Shaping an antibody Fv against a Microviridae nonstructural protein

This site poses a problem of mixed chemistry: acidic side chains lie among arginines and small hydrophobic patches, spread over strands, loops and a helix. A binder has to accommodate both charges and pay for any polar group it takes out of water. The target is a nonstructural protein from unclassified Microviridae, possibly just one domain of it.

Target sequence: MAQLLMAYQMRDVRNDVTFDPFFCFSDGEAKRRIRTLLACPQGSNAFCSHPTEFELYRVGSYDRCKVGFDSCVPVSLGVLSDL

Starting Fv: VH: QVQLVQSGAEVAKPGTSVKLSCKASGYTSTHFRTQWVKQRPGQGLEWIGTIYSSDRTLGYAQKFQGKATLTADKSSKTVYMHLSSLASEDSAVYYCAREEVHNGYLRLYWGQGTSVTVSS VL: DIVMTQSHLSMSTSLGDPVSITCKASQDIDNYLAWYQQKPGQSPRRLIYSASNRAIGVPDRFTGSGAGTDFTFTISSVQAEDLAVYYCQQKYSYPRTFGGGTKLEIK

Predicted starting complex, target first:
């Protein structure tokens, strides 16, 4: 099992609010998880209703072998509707 | 420090088309949104549409459906607006405004505007 | 389309006085509203985003308030350089829409 997880956040670009971070082993896994959210029935959540209004960022890493988080300069992974 | 430069003034005949450009300099981000705004002389601001840097149009105002077409070239950091079937009501100044996140902060830059004059 | 209404086309005020400009949305837009200033012959400049947040470099005299359908933009002490047209824009949904603008004149 990989010891390092990457941390991701979505941002609502309309009001510049960020969501709680989530963790995946790679950008590919994070994108697949978002695609699953976007496949929901229309109107069941904000992301599938307004996929052009949210952007995904990689914001750091988490090592499961230590206490703490390592932040980084946010790296844009793009608008949700492109994922 | 980002500078957003729009293409030069256009004088065109009715029924023709023009392609306006909006280019960022002094900066390397490839993830941005650009909105286009129309302003006729002595009038207010009208939103035309918004495009994401991946060449994905995020929306058009209904008034501009079929009139305006937005495209983006990610590698050159340039956004274009094509205006078709020009008429006198298309005479206006057209602005682009670029929105991006830098170090977690939202930044908004405006171009200087491009004047389009449709001569009768 | 969400209609944004600025009921006053123009307002006159004296230097040093406060002024408030209103903007009304045709539906609840939460706080997804921006305020722009356009001085004569210049490109627009964003002053306020998310209804109440000042953009970087915007002086403290400029404030925004409101949520839902009723929004207010206030200049606490008007200065000569504040001569401009002020626009609201909703960012709740596409298509984005501007208010009609309110011209501030200095007596």
């Amino acid at each position: 099992m990989a010891q390092l997880l990457m941390a991701y956040q979505m941002r609502d670009v309309r009001n510049d609010v960020t969501f709680d971070p989530f963790f995946c082993f790679s950008d590919g896994e994070a994108k697949r998880r978002i695609r699953t959210l976007l496949a929901c029935p229309q109107g069941s959540n904000a992301f599938c209703s307004h996929p052009t209004e949210f952007e995904l960022y990689r914001v750091g890493s988490y090592d499961r072998c230590k206490v703490g988080f390592d932040s980084c300069v946010p790296v844009s992974l793009g608008v949700l509707s492109d994922l | 420090q980002v500078q957003l430069v729009q293409s030069g003034a256009e004088v065109a005949k009715p029924g023709t088309s023009v392609k306006l450009s909006c280019k960022a300099s002094g900066y390397t981000s490839t993830h941005f949104r650009t909105q286009w705004v129309k302003q006729r002389p002595g009038q207010g601001l009208e939103w035309i549409g918004t495009i994401y840097s991946s060449d994905r149009t995020l929306g058009y105002a209904q008034k501009f459906q079929g009139k305006a077409t937005l495209t983006a070239d990610k590698s050159s950091k340039t956004v274009y607006m094509h205006l078709s079937s020009l008429a006198s009501e298309d005479s206006a100044v057209y602005y682009c405004a670029r929105e991006e996140v830098h170090n977690g902060y939202l930044r908004l830059y405006w171009g200087q505007g491009t004047s389009v004059t449709v001569s009768s | 389309d969400i209609v944004m209404t600025q009921s006053h086309l123009s307002m006159s005020t004296s230097l040093g006085d406060p002024v408030s400009i209103t903007c009304k949305a045709s539906q609840d837009i939460d706080n997804y509203l921006a305020w722009y200033q356009q001085k004569p012959g210049q490109s627009p400049r964003r002053l306020i985003y998310s209804a109440s947040n000042r953009a970087i470099g915007v002086p403290d005299r400029f404030t925004g308030s409101g949520a839902g359908t009723d929004f207010t933009f206030t200049i606490s002490s008007v200065q000569a350089e504040d001569l401009a047209v002020y626009y609201c824009q909703q960012k709740y949904s596409y298509p984005r829409t501007f208010g009609g603008g309110t011209k501030l004149e200095i007596k």

All structures and outcomes here are computed, so every verdict on binding is a prediction from a modeled interface, not a measurement. Numbering runs sequentially along each chain. Each trial is compared with the parent sequence, the best design up to that point, and its changes are dropped unless stated otherwise.

1. Is binding better after light-chain Y32->D and Y92->E, or not? Result: Not. It is predicted to be worse. In the parent sequence, light-chain Y32 hydrogen-bonds to target D12 and R14 and rests against R14 and N15, while the Y92 backbone bonds to R14. The variant has no reliable placement, so its contacts are unknown. Acids might seem to suit an arginine, but losing the ring and adding negative charge near target D12 may outweigh that.

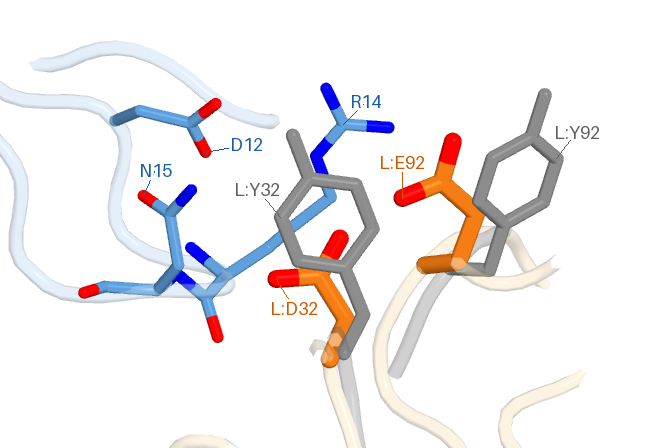
Light-chain Y32->D and Y92->E, laid onto the parent pose near target D12, R14 and N15, with old side chains gray, new ones orange and target residues blue. Dashes in these pictures mark polar contacts in a single prediction; the text counts only contacts that most of the models share.

2. Are heavy-chain N103->G and light-chain S50->G likely to hurt the interaction? Result: No, they are predicted to help. Heavy-chain position 103 only grazes target V73 either way. Light-chain G50 gives up serine's hydrogen bond to the target N15 backbone, but light-chain N31 now bonds to N15, and K91 to the target V13 backbone. Glycine may give the loops room to settle. Both changes are carried forward.

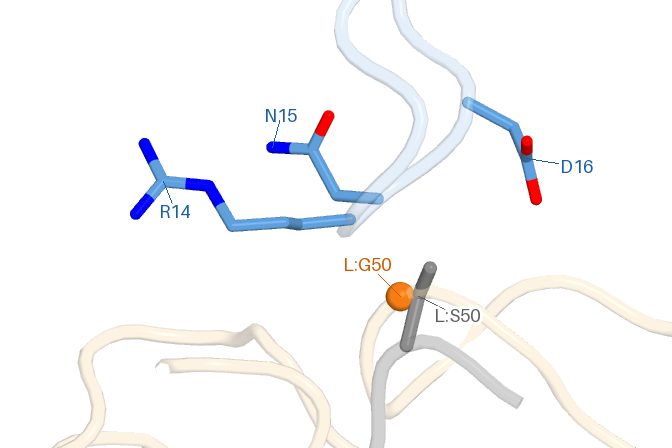
Light-chain S50->G beside target R14, N15 and D16.

3. Were the binder to carry heavy-chain R33->Y and S54->E, how would it fare? Result: Likely worse than the parent sequence. Heavy-chain Y33 lies against target V13 and V79 but loses arginine's salt bridge to E55 and its hydrogen bond to the T52 backbone. Heavy-chain E54 replaces a hydrogen bond to target D82 with a glancing approach between two acids.

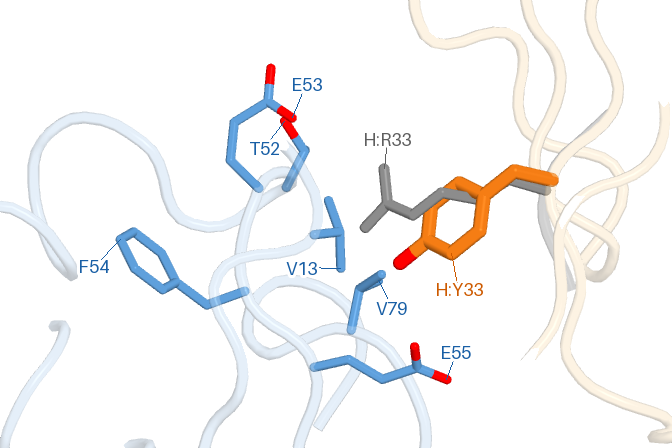
Heavy-chain R33->Y among target V13, T52, E55 and V79.

4. Do heavy-chain Y52->S and S54->L improve binding? Result: No, predicted binding is worse. Heavy-chain Y52 covers target G78 and V79 and bonds to the V79 backbone, whereas serine makes no lasting contact. Heavy-chain L54 touches target D82 but cannot hydrogen-bond through its side chain. The salt bridge from heavy-chain R33 to target E55 also disappears.

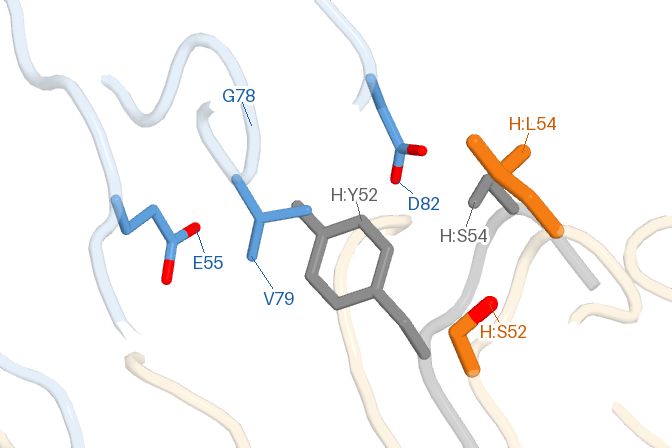
Heavy-chain Y52->S and S54->L near target G78, V79 and D82.

5. Would heavy-chain Y52->F and light-chain Y32->L harm the interaction? Result: Yes, they likely hurt it badly. Both replacements keep their packing, but heavy-chain F52 loses the hydrogen bond to the target V79 backbone, and light-chain L32 loses those to target D12 and R14. Three other light-chain hydrogen bonds go too. Hydrophobic contact alone appears insufficient, though the two changes cannot be judged separately.

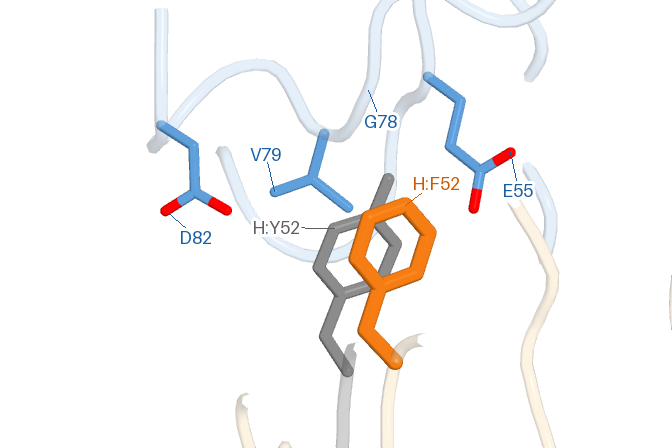
Heavy-chain Y52->F beside target G78 and V79.

6. How would a binder with heavy-chain G103->E and light-chain G50->S compare? Result: Likely worse than the parent sequence. Heavy-chain E103 only brushes target V73 and P74. Light-chain S50 regains its bond to the target N15 backbone, while the bonds from light-chain N31 and K91 vanish. This mirrors trial 2 and suggests that one local bond can cost others, although position 103 changes both times.

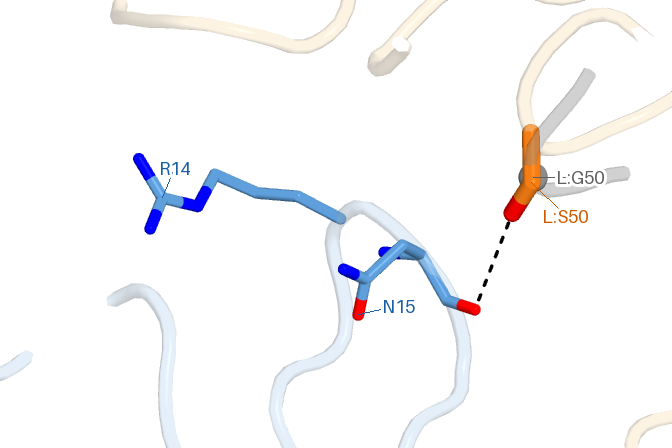
Light-chain G50->S next to target R14 and N15.

7. Is binding better after heavy-chain S54->G and light-chain Y94->R, or not? Result: Not better; it is predicted to be about the same. Light-chain R94 turns a marginal contact into a salt bridge with target E53, while heavy-chain G54 loses the hydrogen bond to target D82. Gain and loss may cancel.

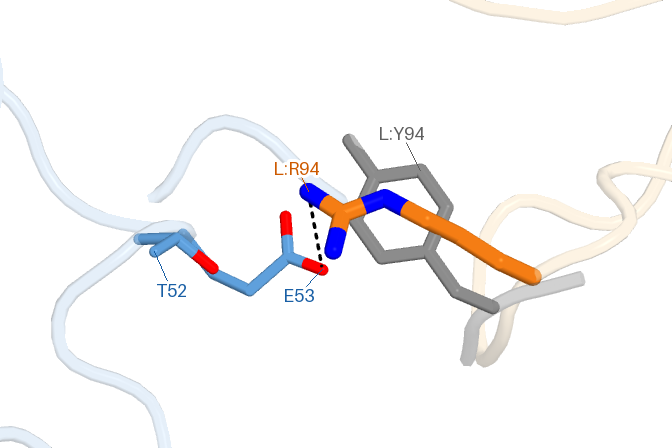
Light-chain Y94->R near target T52 and E53.

8. Are heavy-chain E99->N and light-chain Y92->K likely to weaken the interaction? Result: No, they should help, according to the prediction. Heavy-chain E99 sits close to target D16, and neutral asparagine plausibly relieves that repulsion without making a steady contact itself. Light-chain K92 loses the backbone bond to target R14 and only skims R14 and E53. Heavy-chain V101 shifts from target R11 toward P74, and L106 picks up R11. Both changes are carried forward.

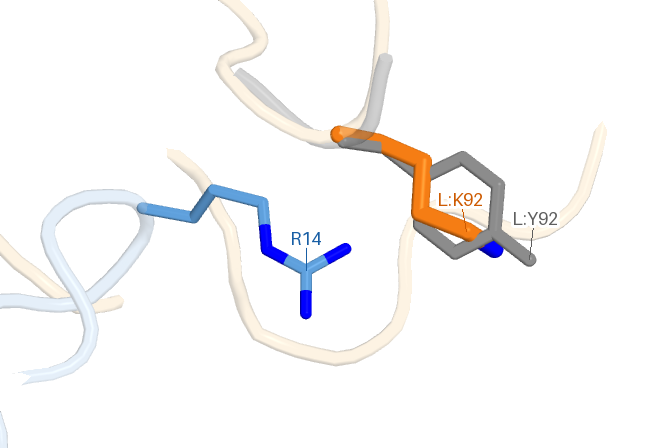
Light-chain Y92->K beside target R14.

9. Were the binder to carry heavy-chain Y52->M and S54->N, how would it do? Result: Likely worse than the parent sequence. Heavy-chain N54 preserves the hydrogen bond to target D82. Heavy-chain M52 still touches target V79 but loses tyrosine's backbone bond there and its packing on G78 and D82, making it the likelier cause.

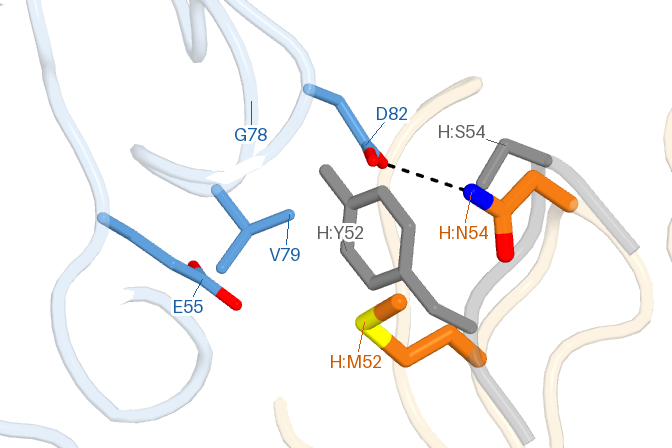
Heavy-chain Y52->M and S54->N near target G78, V79 and D82.

10. Is binding stronger with heavy-chain R33->H and light-chain R96->K? Result: No, it is predicted to be weaker. Heavy-chain H33 keeps the contacts with target V13 and T52 but not the salt bridge to E55. Light-chain K96, though still positive, loses the bridge to target E53, and a new bond from light-chain Y94 to E53 apparently cannot compensate. Arginine's reach and broad charged tip may matter here.

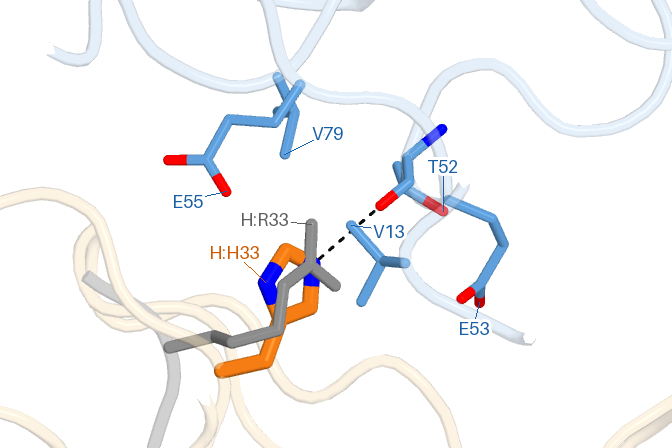
Heavy-chain R33->H among target V13, T52, E53 and E55.

11. Would heavy-chain V101->W and light-chain Y49->H hurt the interaction? Result: No, predicted binding stays about the same. Heavy-chain W101 meets the same target residues as valine, Y57 and P74, so its extra bulk finds no new partner. Light-chain H49 remains against target D16 and adds a bond to the N15 backbone, with no evident net benefit.

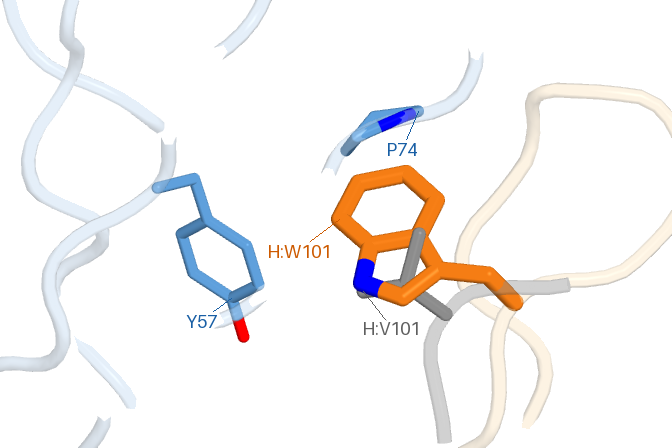
Heavy-chain V101->W against target Y57 and P74.

12. How would the binder fare with heavy-chain R33->K and light-chain Y49->R? Result: Likely far worse than the parent sequence. No dependable pose emerges, so new contacts cannot be read. Lysine keeps the charge of heavy-chain R33 but may not engage target T52 and E55 together. Light-chain R49, replacing a ring that rests on target D16, could also be responsible.

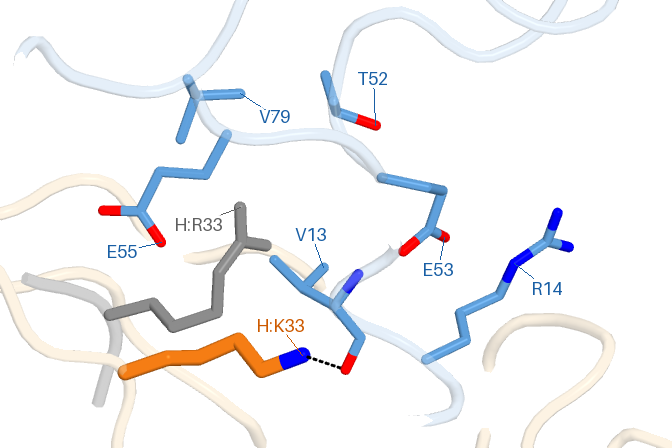
Heavy-chain R33->K with target V13, T52 and E55.

13. Is binding better after heavy-chain R33->Y and light-chain Y94->F, or not? Result: Not. It is predicted to be much worse, again without a trustworthy pose. Light-chain Y94 has only a faint contact with target E53 to lose. Suspicion therefore falls on removing heavy-chain R33 and its bridge to target E55, as in trial 3.

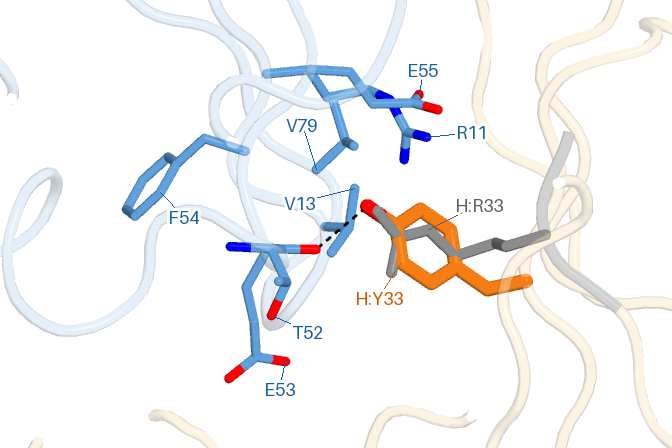
Heavy-chain R33->Y near target V13, T52, E55 and V79.

14. Are heavy-chain L106->K and light-chain Y49->A likely to do harm? Result: No, the modeled interaction is about level. Heavy-chain K106 keeps leucine's packing on target R11 and D16 and adds a bond to the D16 backbone. Light-chain A49 largely withdraws from target D16, so the tyrosine is either dispensable or compensated for.

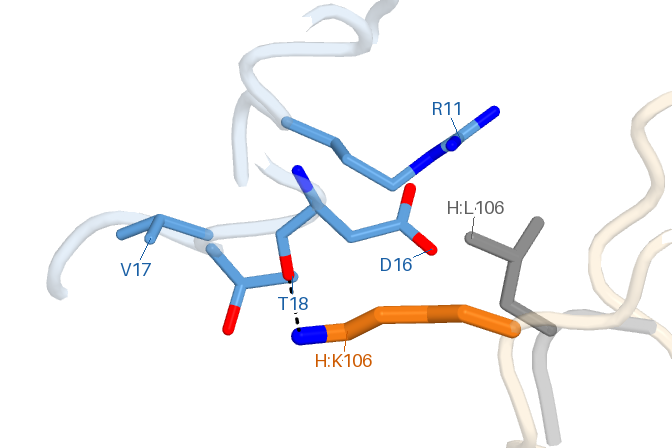
Heavy-chain L106->K beside target R11, D16 and T18.

15. Were the binder to carry heavy-chain L106->F and L108->N, how would it compare? Result: Likely better than the parent sequence. Heavy-chain F106 extends the packing from target R11 and D16 to T18, and a flat ring may suit this strand surface. Heavy-chain V101 regains target R11, and R56 bonds to target S81. Heavy-chain position 108 has no steady contact either way, though it could act indirectly. Both changes are carried forward.

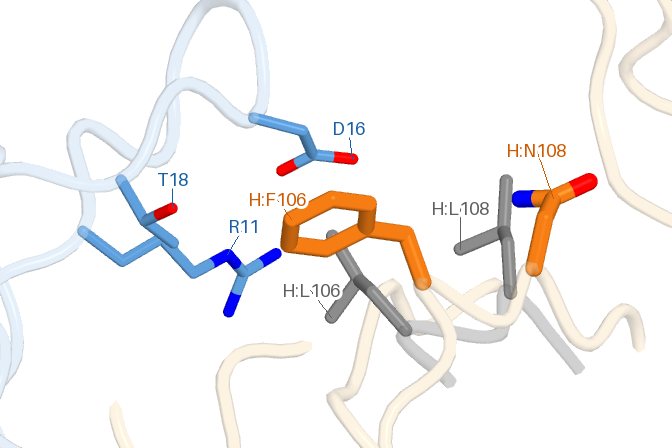
Heavy-chain L106->F and L108->N with target R11, D16 and T18.

16. Does binding improve with heavy-chain L58->D and G104->F? Result: No, it is predicted to be far worse. Heavy-chain D58 loses leucine's packing on target T52. Heavy-chain F104 reaches target V59 and bonds through its backbone to T18, but the contacts gained by V101 and R56 in trial 15 disappear. A ring in place of glycine may disturb the loop's fit.

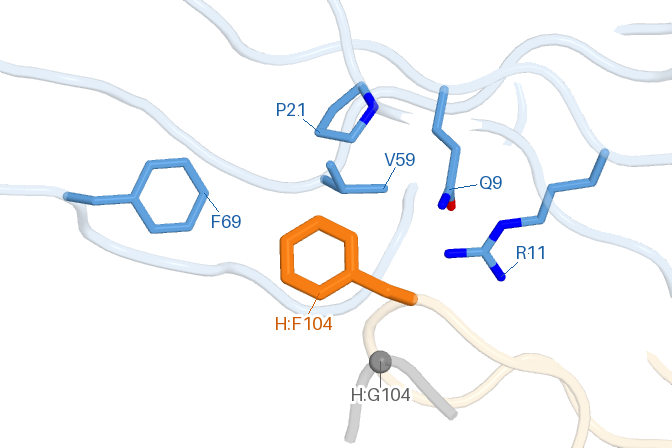
Heavy-chain G104->F near target R11 and V59, with the old binder laid onto the new pose.

17. Would heavy-chain S54->T and F106->W hurt the interaction? Result: Yes, they likely do. Heavy-chain T54 keeps the bond to target D82. Heavy-chain W106 adds packing on target Y57 and a bond to the D16 backbone, while V101 loses target R11. Crowding is possible, but the contacts do not clearly explain the decline.

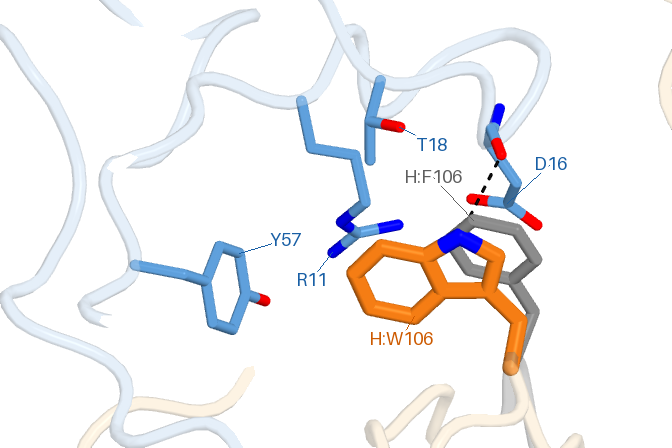
Heavy-chain F106->W among target R11, D16, T18 and Y57.

The best design comes from trial 15 and carries heavy-chain E99->N, N103->G, L106->F and L108->N with light-chain S50->G and Y92->K. It is predicted to bind far better than the start, with moderate confidence in the modeled interface.

Final Fv: VH: QVQLVQSGAEVAKPGTSVKLSCKASGYTSTHFRTQWVKQRPGQGLEWIGTIYSSDRTLGYAQKFQGKATLTADKSSKTVYMHLSSLASEDSAVYYCARNEVHGGYFRNYWGQGTSVTVSS VL: DIVMTQSHLSMSTSLGDPVSITCKASQDIDNYLAWYQQKPGQSPRRLIYGASNRAIGVPDRFTGSGAGTDFTFTISSVQAEDLAVYYCQQKKSYPRTFGGGTKLEIK

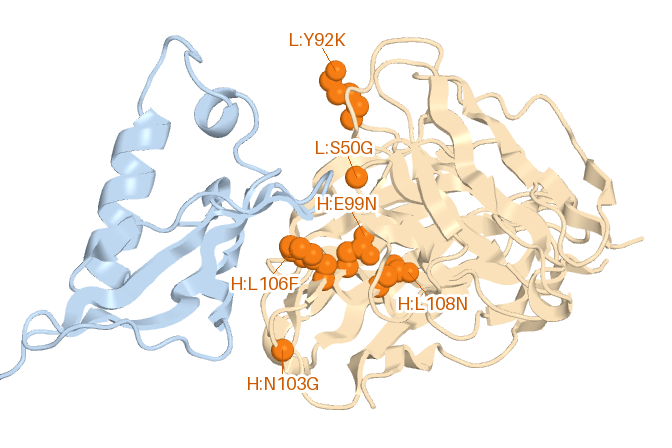
The whole final complex, with the target pale blue, the binder pale orange and side chains that differ from the start shown as orange spheres.

What does this target want from a binder? Since every trial pairs two changes, preferences at single positions are inferences. The predictions favor arginines facing its acids: heavy-chain R33 at target E55 and light-chain R96 at E53, with heavy-chain R56 at D82 and light-chain R46 at D16 present but untested. They favor tyrosines that both pack and hydrogen-bond, heavy-chain Y52 at target V79 and light-chain Y32 at target D12 and R14.

On the heavy chain, they also favor a small polar S54 by target D82, leucine at 58 against target T52, and hydrophobic V101 and F106 over the patch around target R11. Glycines at heavy-chain 103 and 104 and light-chain 50 appear to suit the fit. They argue against placing acids beside target D12, D16 or D82, stripping the key tyrosines of their hydrogen bonds, replacing heavy-chain R33 even with lysine, and adding bulk merely to make more contact.